Student: What is the target, and where does the binder sit?

Tutor: It is odorant binding protein OBP17 from Cecidomyiini. The binder, a nanobody, sits where several helices and a loop meet the target's C-terminal tail. All structures and outcomes here are computed predictions, with no experimental measurement behind them.

Student: Here is the target: MNGMKGLLIFAVLLNCFNGIYSSLSVEELTQMMTSFRVQCQAQTGASDDLIDGINVGQFPRDQNLMCYINCLLTMMRMIRKGKFNSELAVKNINMFLPEFMREEWLRGVAACKDHGEDIVDQCERIYSKIECFSRNNEHFIFP

And here is the starting nanobody: DVQLQASGGGSVQAGGSLRLSCVASQNLLSIFRMGWYRQVPGSQRERVALIHKSATDLAGSVEGRFTISRDNAKNSIYLQMNNLKPEDSAVYYCRALYNGLYWGQGTQVTVSS

Co-folded model of the target and the binder:
């Protein structure tokens, strides 16, 4: 029992130095994002057609869709106190995203972190930022 | 390791049609978006079409003339190009967002006046 706990703690510490346990496979990322879709779709009522359209660059101004995106970023721990947190986003990208996706995702964060900050509605502000992000990231995919 | 095989390019007269094919070595098309891009020498690659599940999008310059589709049983996406114009001449690439920044091998499309 104590050996298994010690091994798990050691493995977590190795993640901090090697990134081995912090990096998700493509399949693991897809499964996690599918779970988030189920929850956020239930909370917001966003339609399947509108959600799937985001991944091909379609960003209509539907309130349910905009709040669905806000829900996703909240679950991905990229929102703090109702605002997008670029420093937290960079940390999570470097810790969890598969390596081949990181450079373009980080570039997208840098390009879009200040986009839409004058928009009052939180769902609309976050959605506008994600639209910017989608045009600055070839590895863009949201469930 | 996903391998992409783009084919179907060639030379046609303006107003003609071509169909490009891109075959992936693995059945992951339902998970990730796929797309067609084109490049004229000396220019950046530009996006022509995207497909993810049943959702599609076409660049404004080709809307109404090109259609993107998929066949999951064959792990393939297609680009049907109708009413081709000389400005459509380029090397066409397919792209999959699985396992890296992998660009499929390009296929040359040449449209004569």
């Amino acid at each position: 029992m104590n050996g298994m706990k010690g091994l798990l703690i050691f493995a977590v510490l190795l993640n901090c130095f090697n990134g081995i346990y912090s990096s998700l496979s493509v399949e693991e990322l897809t499964q996690m994002m599918t779970s988030f879709r189920v929850q956020c779709q239930a909370q917001t009522g966003a339609s399947d057609d509108l959600i799937d359209g985001i991944n091909v660059g379609q960003f209509p101004r539907d309130q349910n869709l905009m709040c669905y995106i806000n829900c996703l970023l909240t679950m991905m721990r990229m929102i703090r106190k109702g605002k997008f947190n670029s420093e937290l986003a960079v940390k999570n990208i470097n810790m969890f995203l598969p390596e081949f996706m990181r450079e373009e995702w980080l570039r997208g964060v840098a390009a879009c972190k200040d986009h839409g900050e004058d928009i009052v509605d939180q769902c609309e502000r976050i959605y506008s930022k994600i639209e910017c992000f989608s045009r600055n990231n070839e590895h863009f995919i949201f469930p | 390791d996903v391998q992409l095989q783009a084919s179907g390019g060639g030379s046609v007269q303006a107003g003609g049609s071509l169909r490009l094919s891109c075959v992936a070595s693995q059945n992951l098309l339902s998970i990730f978006r796929m797309g067609w891009y084109r490049q004229v020498p000396g220019s950046q690659r530009e996006r022509v079409a995207l497909i993810h599940k049943s959702a599609t999008d076409l660049a404004g310059s080709v809307e109404g003339r090109f259609t993107i589709s998929r066949d999951n049983a064959k792990n393939s996406i297609y680009l049907q190009m109708n009413n081709l114009k000389p400005e459509d001449s380029a090397v066409y690439y397919c792209r999959a967002l699985y396992n890296g920044l992998y660009w499929g091998q390009g296929t040359q499309v040449t449209v004569s006046s």

Numbering runs sequentially along each chain, without an antibody scheme, and residues are the binder's unless marked as the target's. What does I51V+G100Y do? I51 in CDR2 grazes target V56, and G100 in CDR3 grazes target F100 and H139.

Tutor: The pair is predicted to be tolerated, with no gain, so the starting design remains the current lead. V51 still grazes target V56, Y100 finds no steady partner, and K53 loses its salt bridge to target D52.

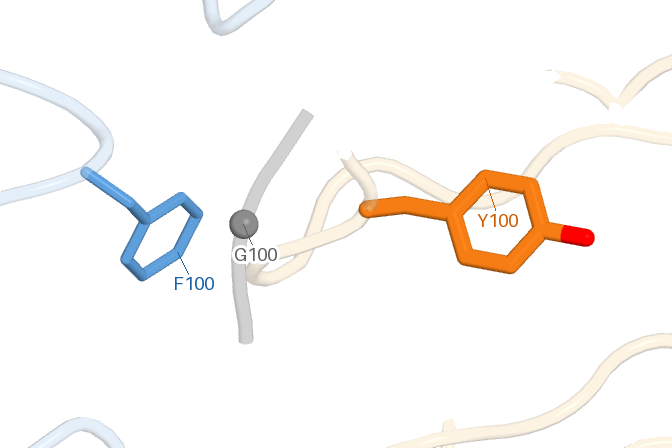
G100Y beside target F100, with the old side chain gray, the new one orange and the target blue. Here and below, any dashes link polar atoms that lie close in one sampled model; only those that persist from model to model count as bonds in the text.

Student: And A55G+T56Y, in CDR2? A55 rests against target D52 and V56, while T56 makes a backbone hydrogen bond to target Q58.

Tutor: The variant is about level by the score and is not kept. Glycine gives up most of that packing, while the backbone bond survives. Several CDR1 contacts also rearrange, so gains may offset losses.

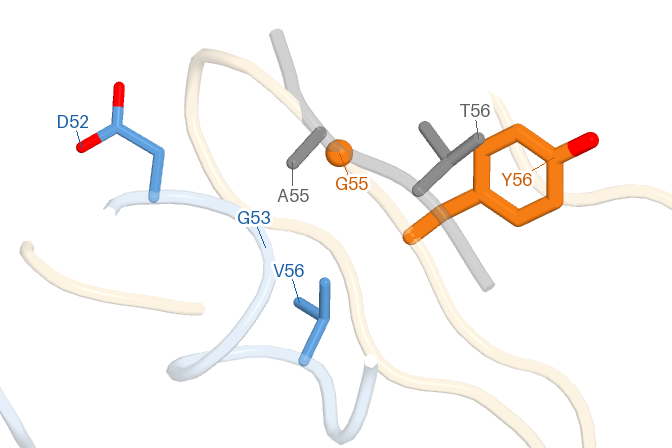
A55G+T56Y with target D52, G53 and V56.

Student: What about T56V alone, at that same link to target Q58?

Tutor: The modelled interface holds steady, and the current lead stays. The bond persists, as it uses the backbone and needs no threonine hydroxyl.

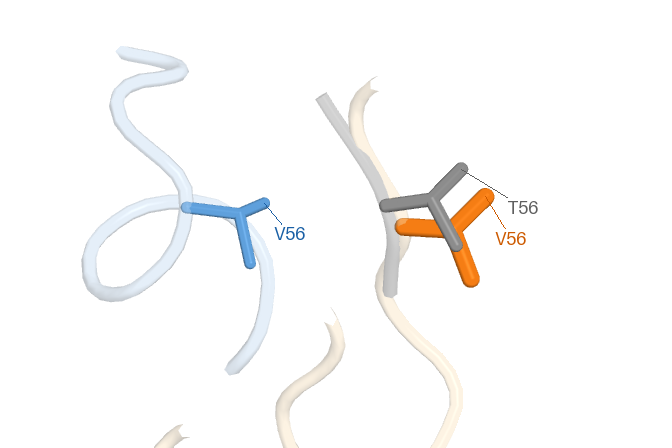
Binder change T56V beside target V56.

Student: In CDR1, I31 leans on target T30. How does I31Y fare?

Tutor: It is predicted to be tolerated but is not adopted. Tyrosine meets the same residue, and its extra bulk apparently adds little.

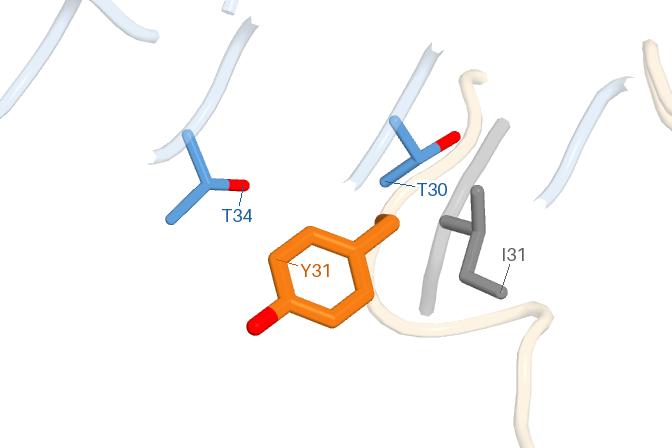
I31Y with target T30 and T34.

Student: And G100A, where glycine only brushes target F100 and H139?

Tutor: It roughly ties with the current lead, so glycine stays. The new methyl rests on target H139 and R33 gains a hydrogen bond to the backbone of target F140, without evident benefit.

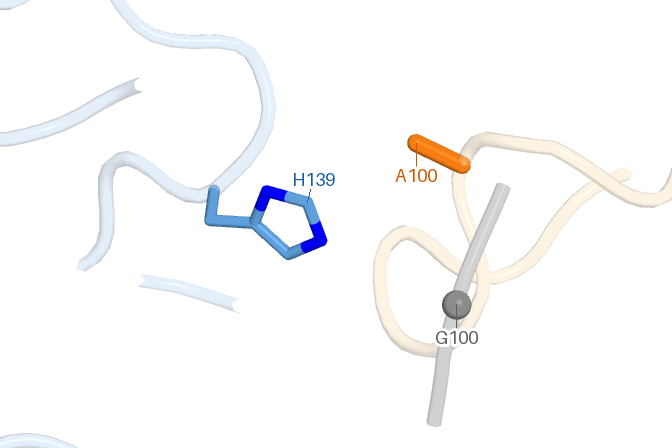
G100A beside target H139, with the old binder laid onto the new pose.

Student: F32 in CDR1 lies against target V26 and I141. What happens with F32L?

Tutor: The modelled interface improves greatly, and this becomes the current lead. Leucine has no steady target contact, while R33 gains the bond to the backbone of target F140. Perhaps phenylalanine fits awkwardly, but G100A gains that same bond without improving, so the contacts leave the effect largely unexplained.

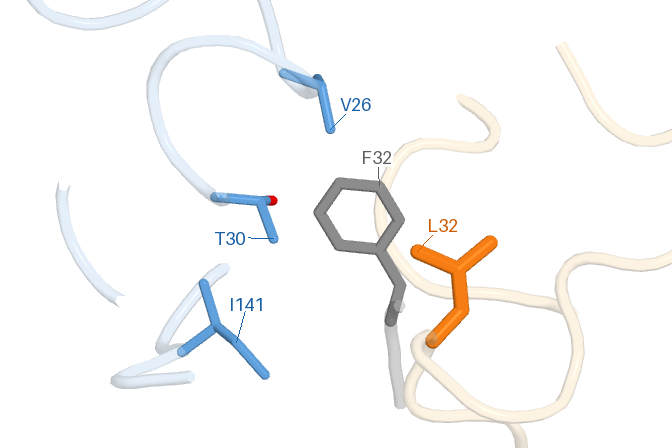
F32L with target V26, T30 and I141.

Student: On that background, L97 in CDR3 sits against target H139 and I141. What does L97G do?

Tutor: It is predicted to be severely damaging. Glycine hardly reaches target H139, and R33 loses its bond to target F140. Leucine probably fills space against the tail and helps hold the neighbouring contacts in place.

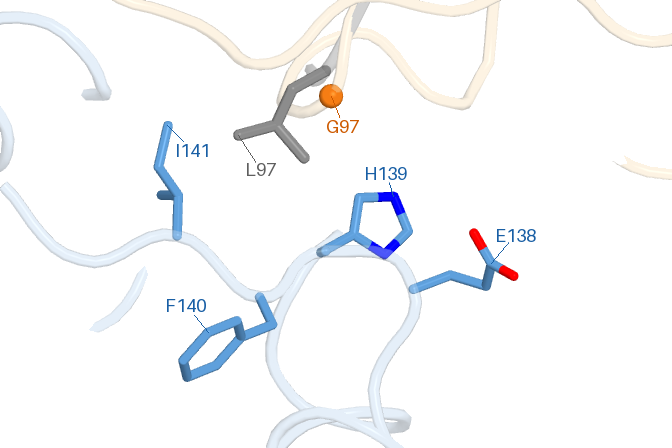
L97G with target E138, H139, F140 and I141.

Student: And R33E+I51L? R33 hydrogen-bonds to the backbone of target N55, E138 and F140, while I51 grazes target V56.

Tutor: This variant is far inferior by the score. E33 makes none of those bonds, L51 still just grazes its partner, and Y98 leaves target V26. Arginine can donate hydrogen bonds to backbone carbonyls and glutamate cannot, making R33E the likelier cause, although it is not tested alone.

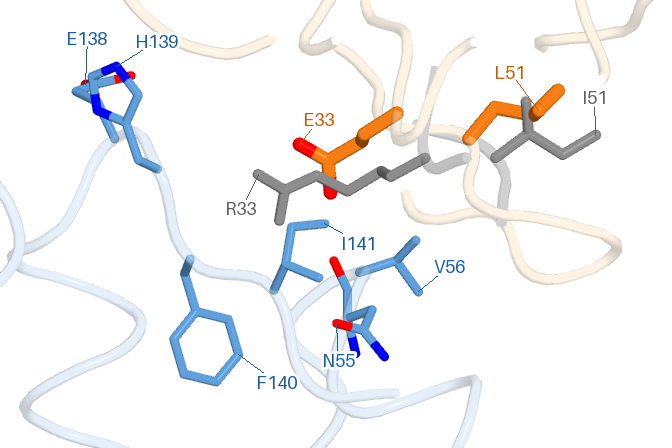
R33E+I51L with target N55, V56 and E138 through I141.

Student: What about T56L, where threonine has the backbone bond to target Q58?

Tutor: The modelled interface deteriorates sharply. The bond remains, so the contacts offer no explanation. Valine and tyrosine are tolerated here, but those variants carry F32.

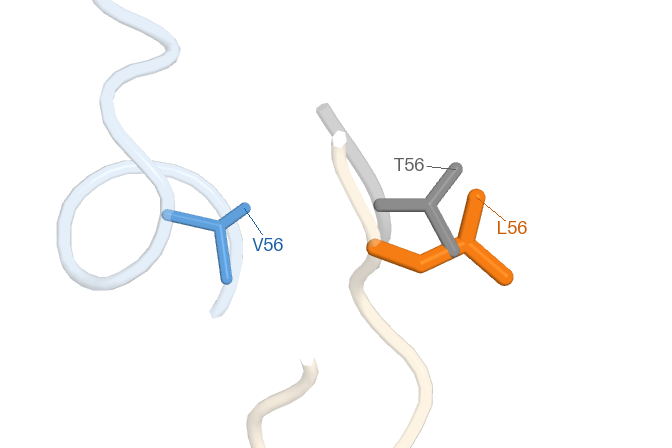
T56L beside target V56.

Student: How about L32Y+T56I? L32 has no steady partner, and T56 has that same backbone bond.

Tutor: Together they are predicted to be advantageous, and both enter the current lead. Y32 hydrogen-bonds to target N55 and the backbone of target F142, and lies against target N55 and I141. I56 keeps the backbone bond. Elsewhere, K53 and Y98 lose some packing, and R47 nears the like-charged target R135. Tyrosine's ring and hydroxyl plausibly suit this partly polar patch, but neither change can be credited alone.

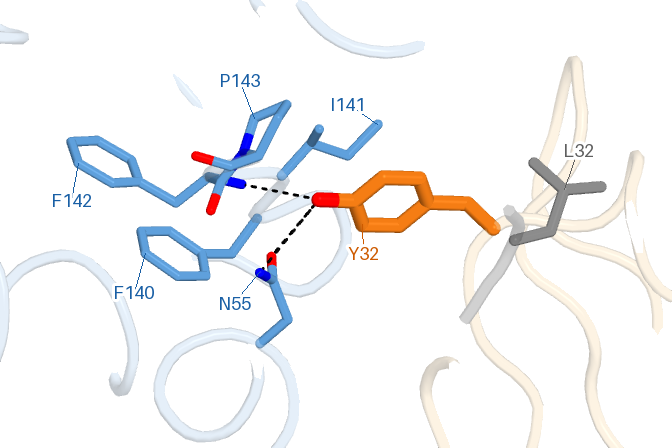
L32Y with target N55 and F140 through P143.

Student: D57 in CDR2 touches target V56, and L101 in CDR3 touches target H139. What comes of D57N+L101D?

Tutor: The variant is superior by the score and becomes the current lead. Both positions keep their packing and add a hydrogen bond, N57 to the backbone of target V56 and D101 to target H139. These may outweigh A55 leaving target V56 and L97 leaving target I141.

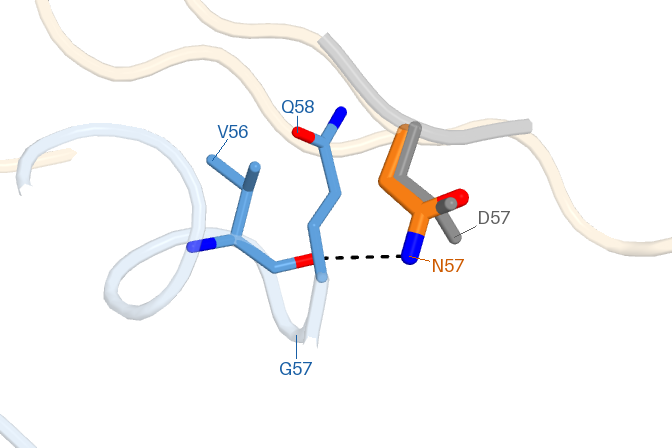
D57N with target V56, G57 and Q58.

Student: Y32 now bonds to target N55 and rests on target N55, I141 and P143. What about Y32K?

Tutor: That change is predicted to be damaging. Lysine bonds to target T30 instead and touches target T30 and I141. A flexible chain probably covers this patch less well than tyrosine does.

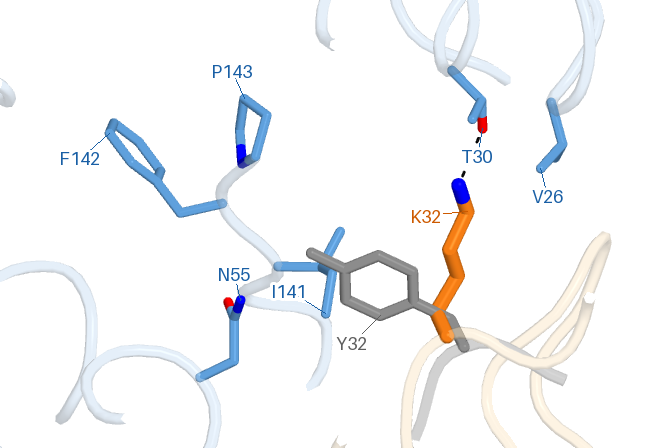
Y32K with target T30, N55, I141 and P143 among the residues shown.

Student: L50 in CDR2 presses against target V56. How does L50F do?

Tutor: The modelled interface deteriorates. Phenylalanine meets the same partner, so the contacts do not say why, though the rigid ring may fit less comfortably.

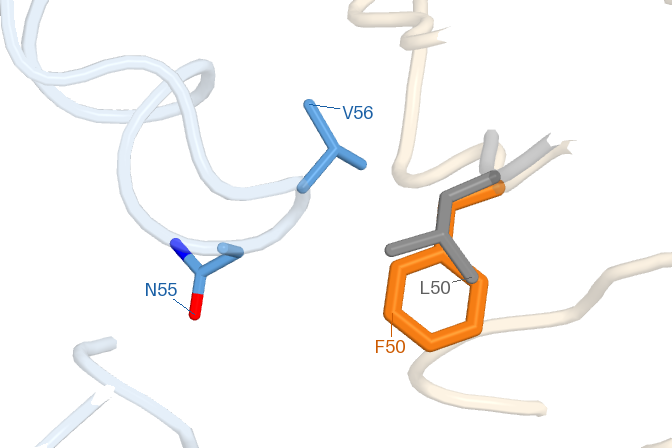
L50F with target N55 and V56.

Student: And A55P, where alanine rests on target D52?

Tutor: It is far inferior by the score. Proline has no steady contact, and the bonds from I56 to target Q58 and from N57 to target V56 both vanish. Since glycine is tolerated in an earlier pair, proline's constrained backbone probably distorts the loop.

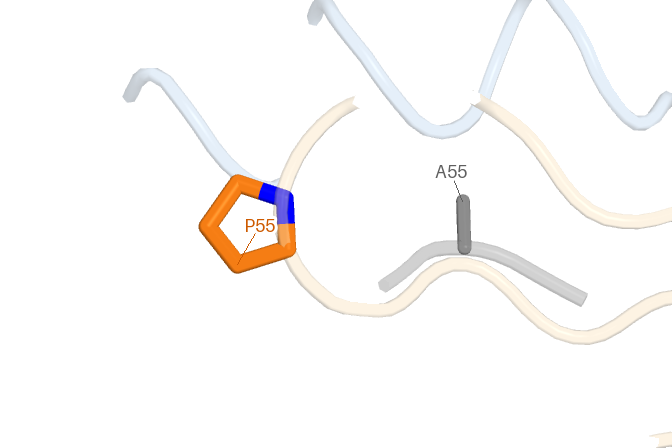
A55P with the old binder laid onto the new pose and no target residue close enough to draw.

Student: N57 touches target V56 and bonds to its backbone. What does N57V do?

Tutor: It is predicted to be tolerated, leaving the current lead unchanged. Valine keeps the packing without the hydrogen bond, which suggests that bond contributes little.

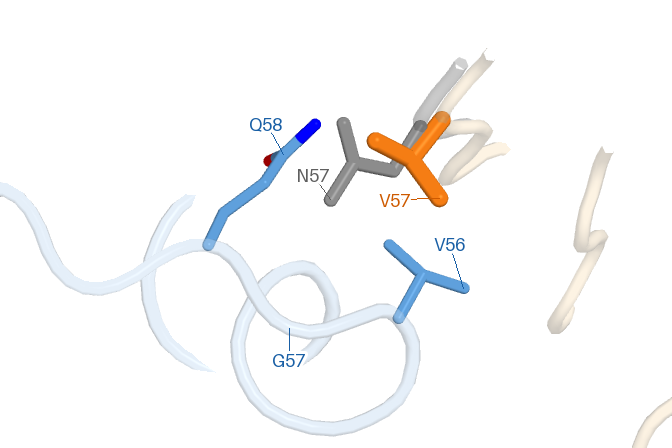
N57V with target V56, G57 and Q58.

Student: L97 now nestles against target F100 and H139. What happens with L97W?

Tutor: The modelled interface deteriorates greatly. Tryptophan still touches target H139, but the pose shifts, and Y32 loses target N55 and I141 as R33 takes up contacts with them. The large ring probably cannot fit in leucine's space.

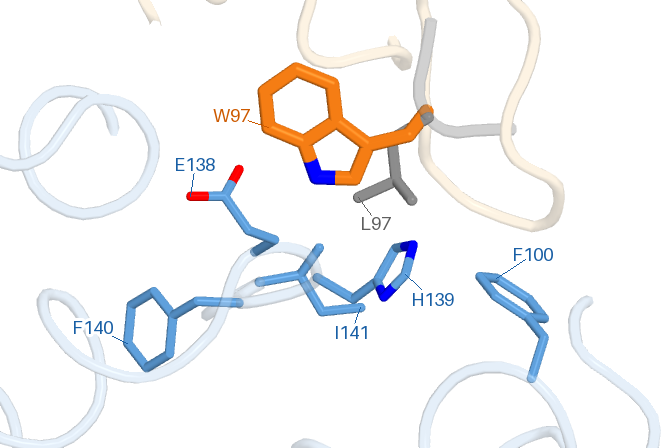
L97W with target F100 and E138 through I141.

Student: And L97I, starting from those same leucine contacts?

Tutor: It too is predicted to be severely damaging. Isoleucine meets target I141 instead, the pose shifts, and Y32 again loses target N55 and I141. The two side chains are the same size, so the position of the branch seems to matter.

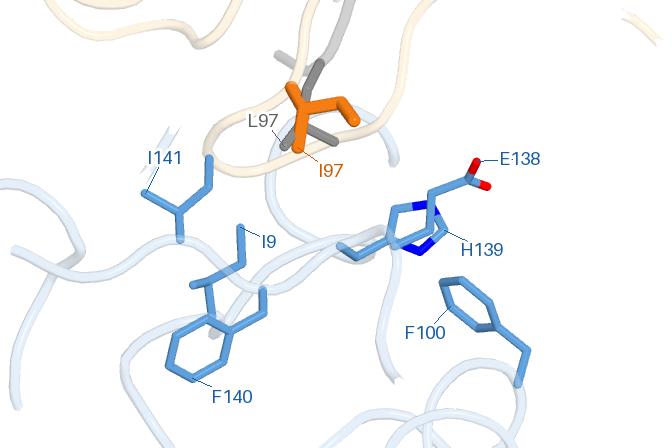
L97I with target I9, F100 and E138 through I141.

Student: D101 both touches and hydrogen-bonds to target H139. How does D101T fare?

Tutor: It is inferior by the score. Threonine keeps a hydrogen bond but loses the packing, and new contacts from R33 and Y37 to target E138 do not compensate. Aspartate's shape or charge may suit the histidine better.

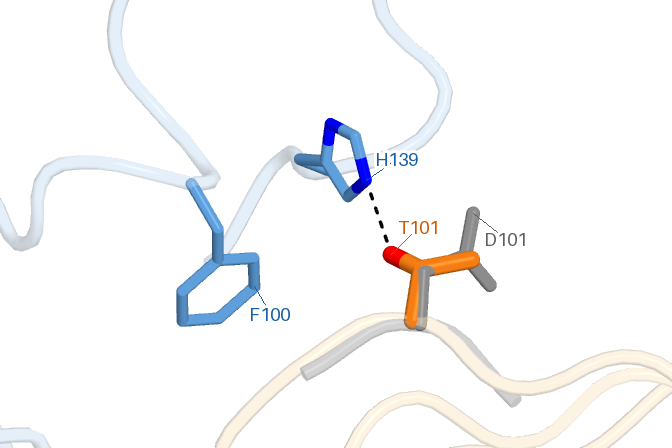
D101T with target F100 and H139.

Student: Which design comes out best overall?

Tutor: The one carrying F32Y+T56I+D57N+L101D relative to the start. It is far superior to the starting design by the score, and its interface is predicted with confidence.

Its sequence is: DVQLQASGGGSVQAGGSLRLSCVASQNLLSIYRMGWYRQVPGSQRERVALIHKSAINLAGSVEGRFTISRDNAKNSIYLQMNNLKPEDSAVYYCRALYNGDYWGQGTQVTVSS

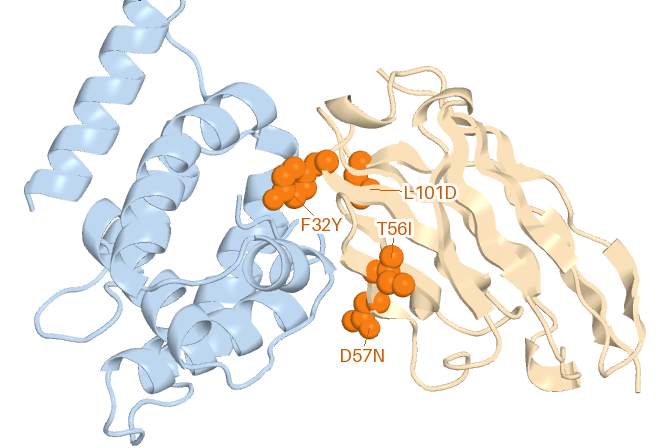
The whole final complex, with the target pale blue, the binder pale orange and side chains that differ from the start as orange spheres.

Student: So what does this target want from a binder?

Tutor: The predictions favor a close fit around the target's tail and target N55. That means arginine at 33 to bond with backbone groups, leucine at 97 against target F100 and H139, and aspartate at 101 beside that histidine, with R95 forming a salt bridge to target E138. At 32 they favor tyrosine in the company of I56, though leucine also far outperforms phenylalanine.

In CDR2, they favor leucine at 50 against target V56, a small residue at 55, and a loop shape that preserves the backbone bond to target Q58. H52 and K53 meet target D52, and position 57 accepts asparagine or valine.

They argue against shrinking, enlarging or rebranching L97, and probably against reversing the charge at 33. They also disfavor lysine at 32, phenylalanine at 50, proline at 55, leucine at 56 and threonine at 101.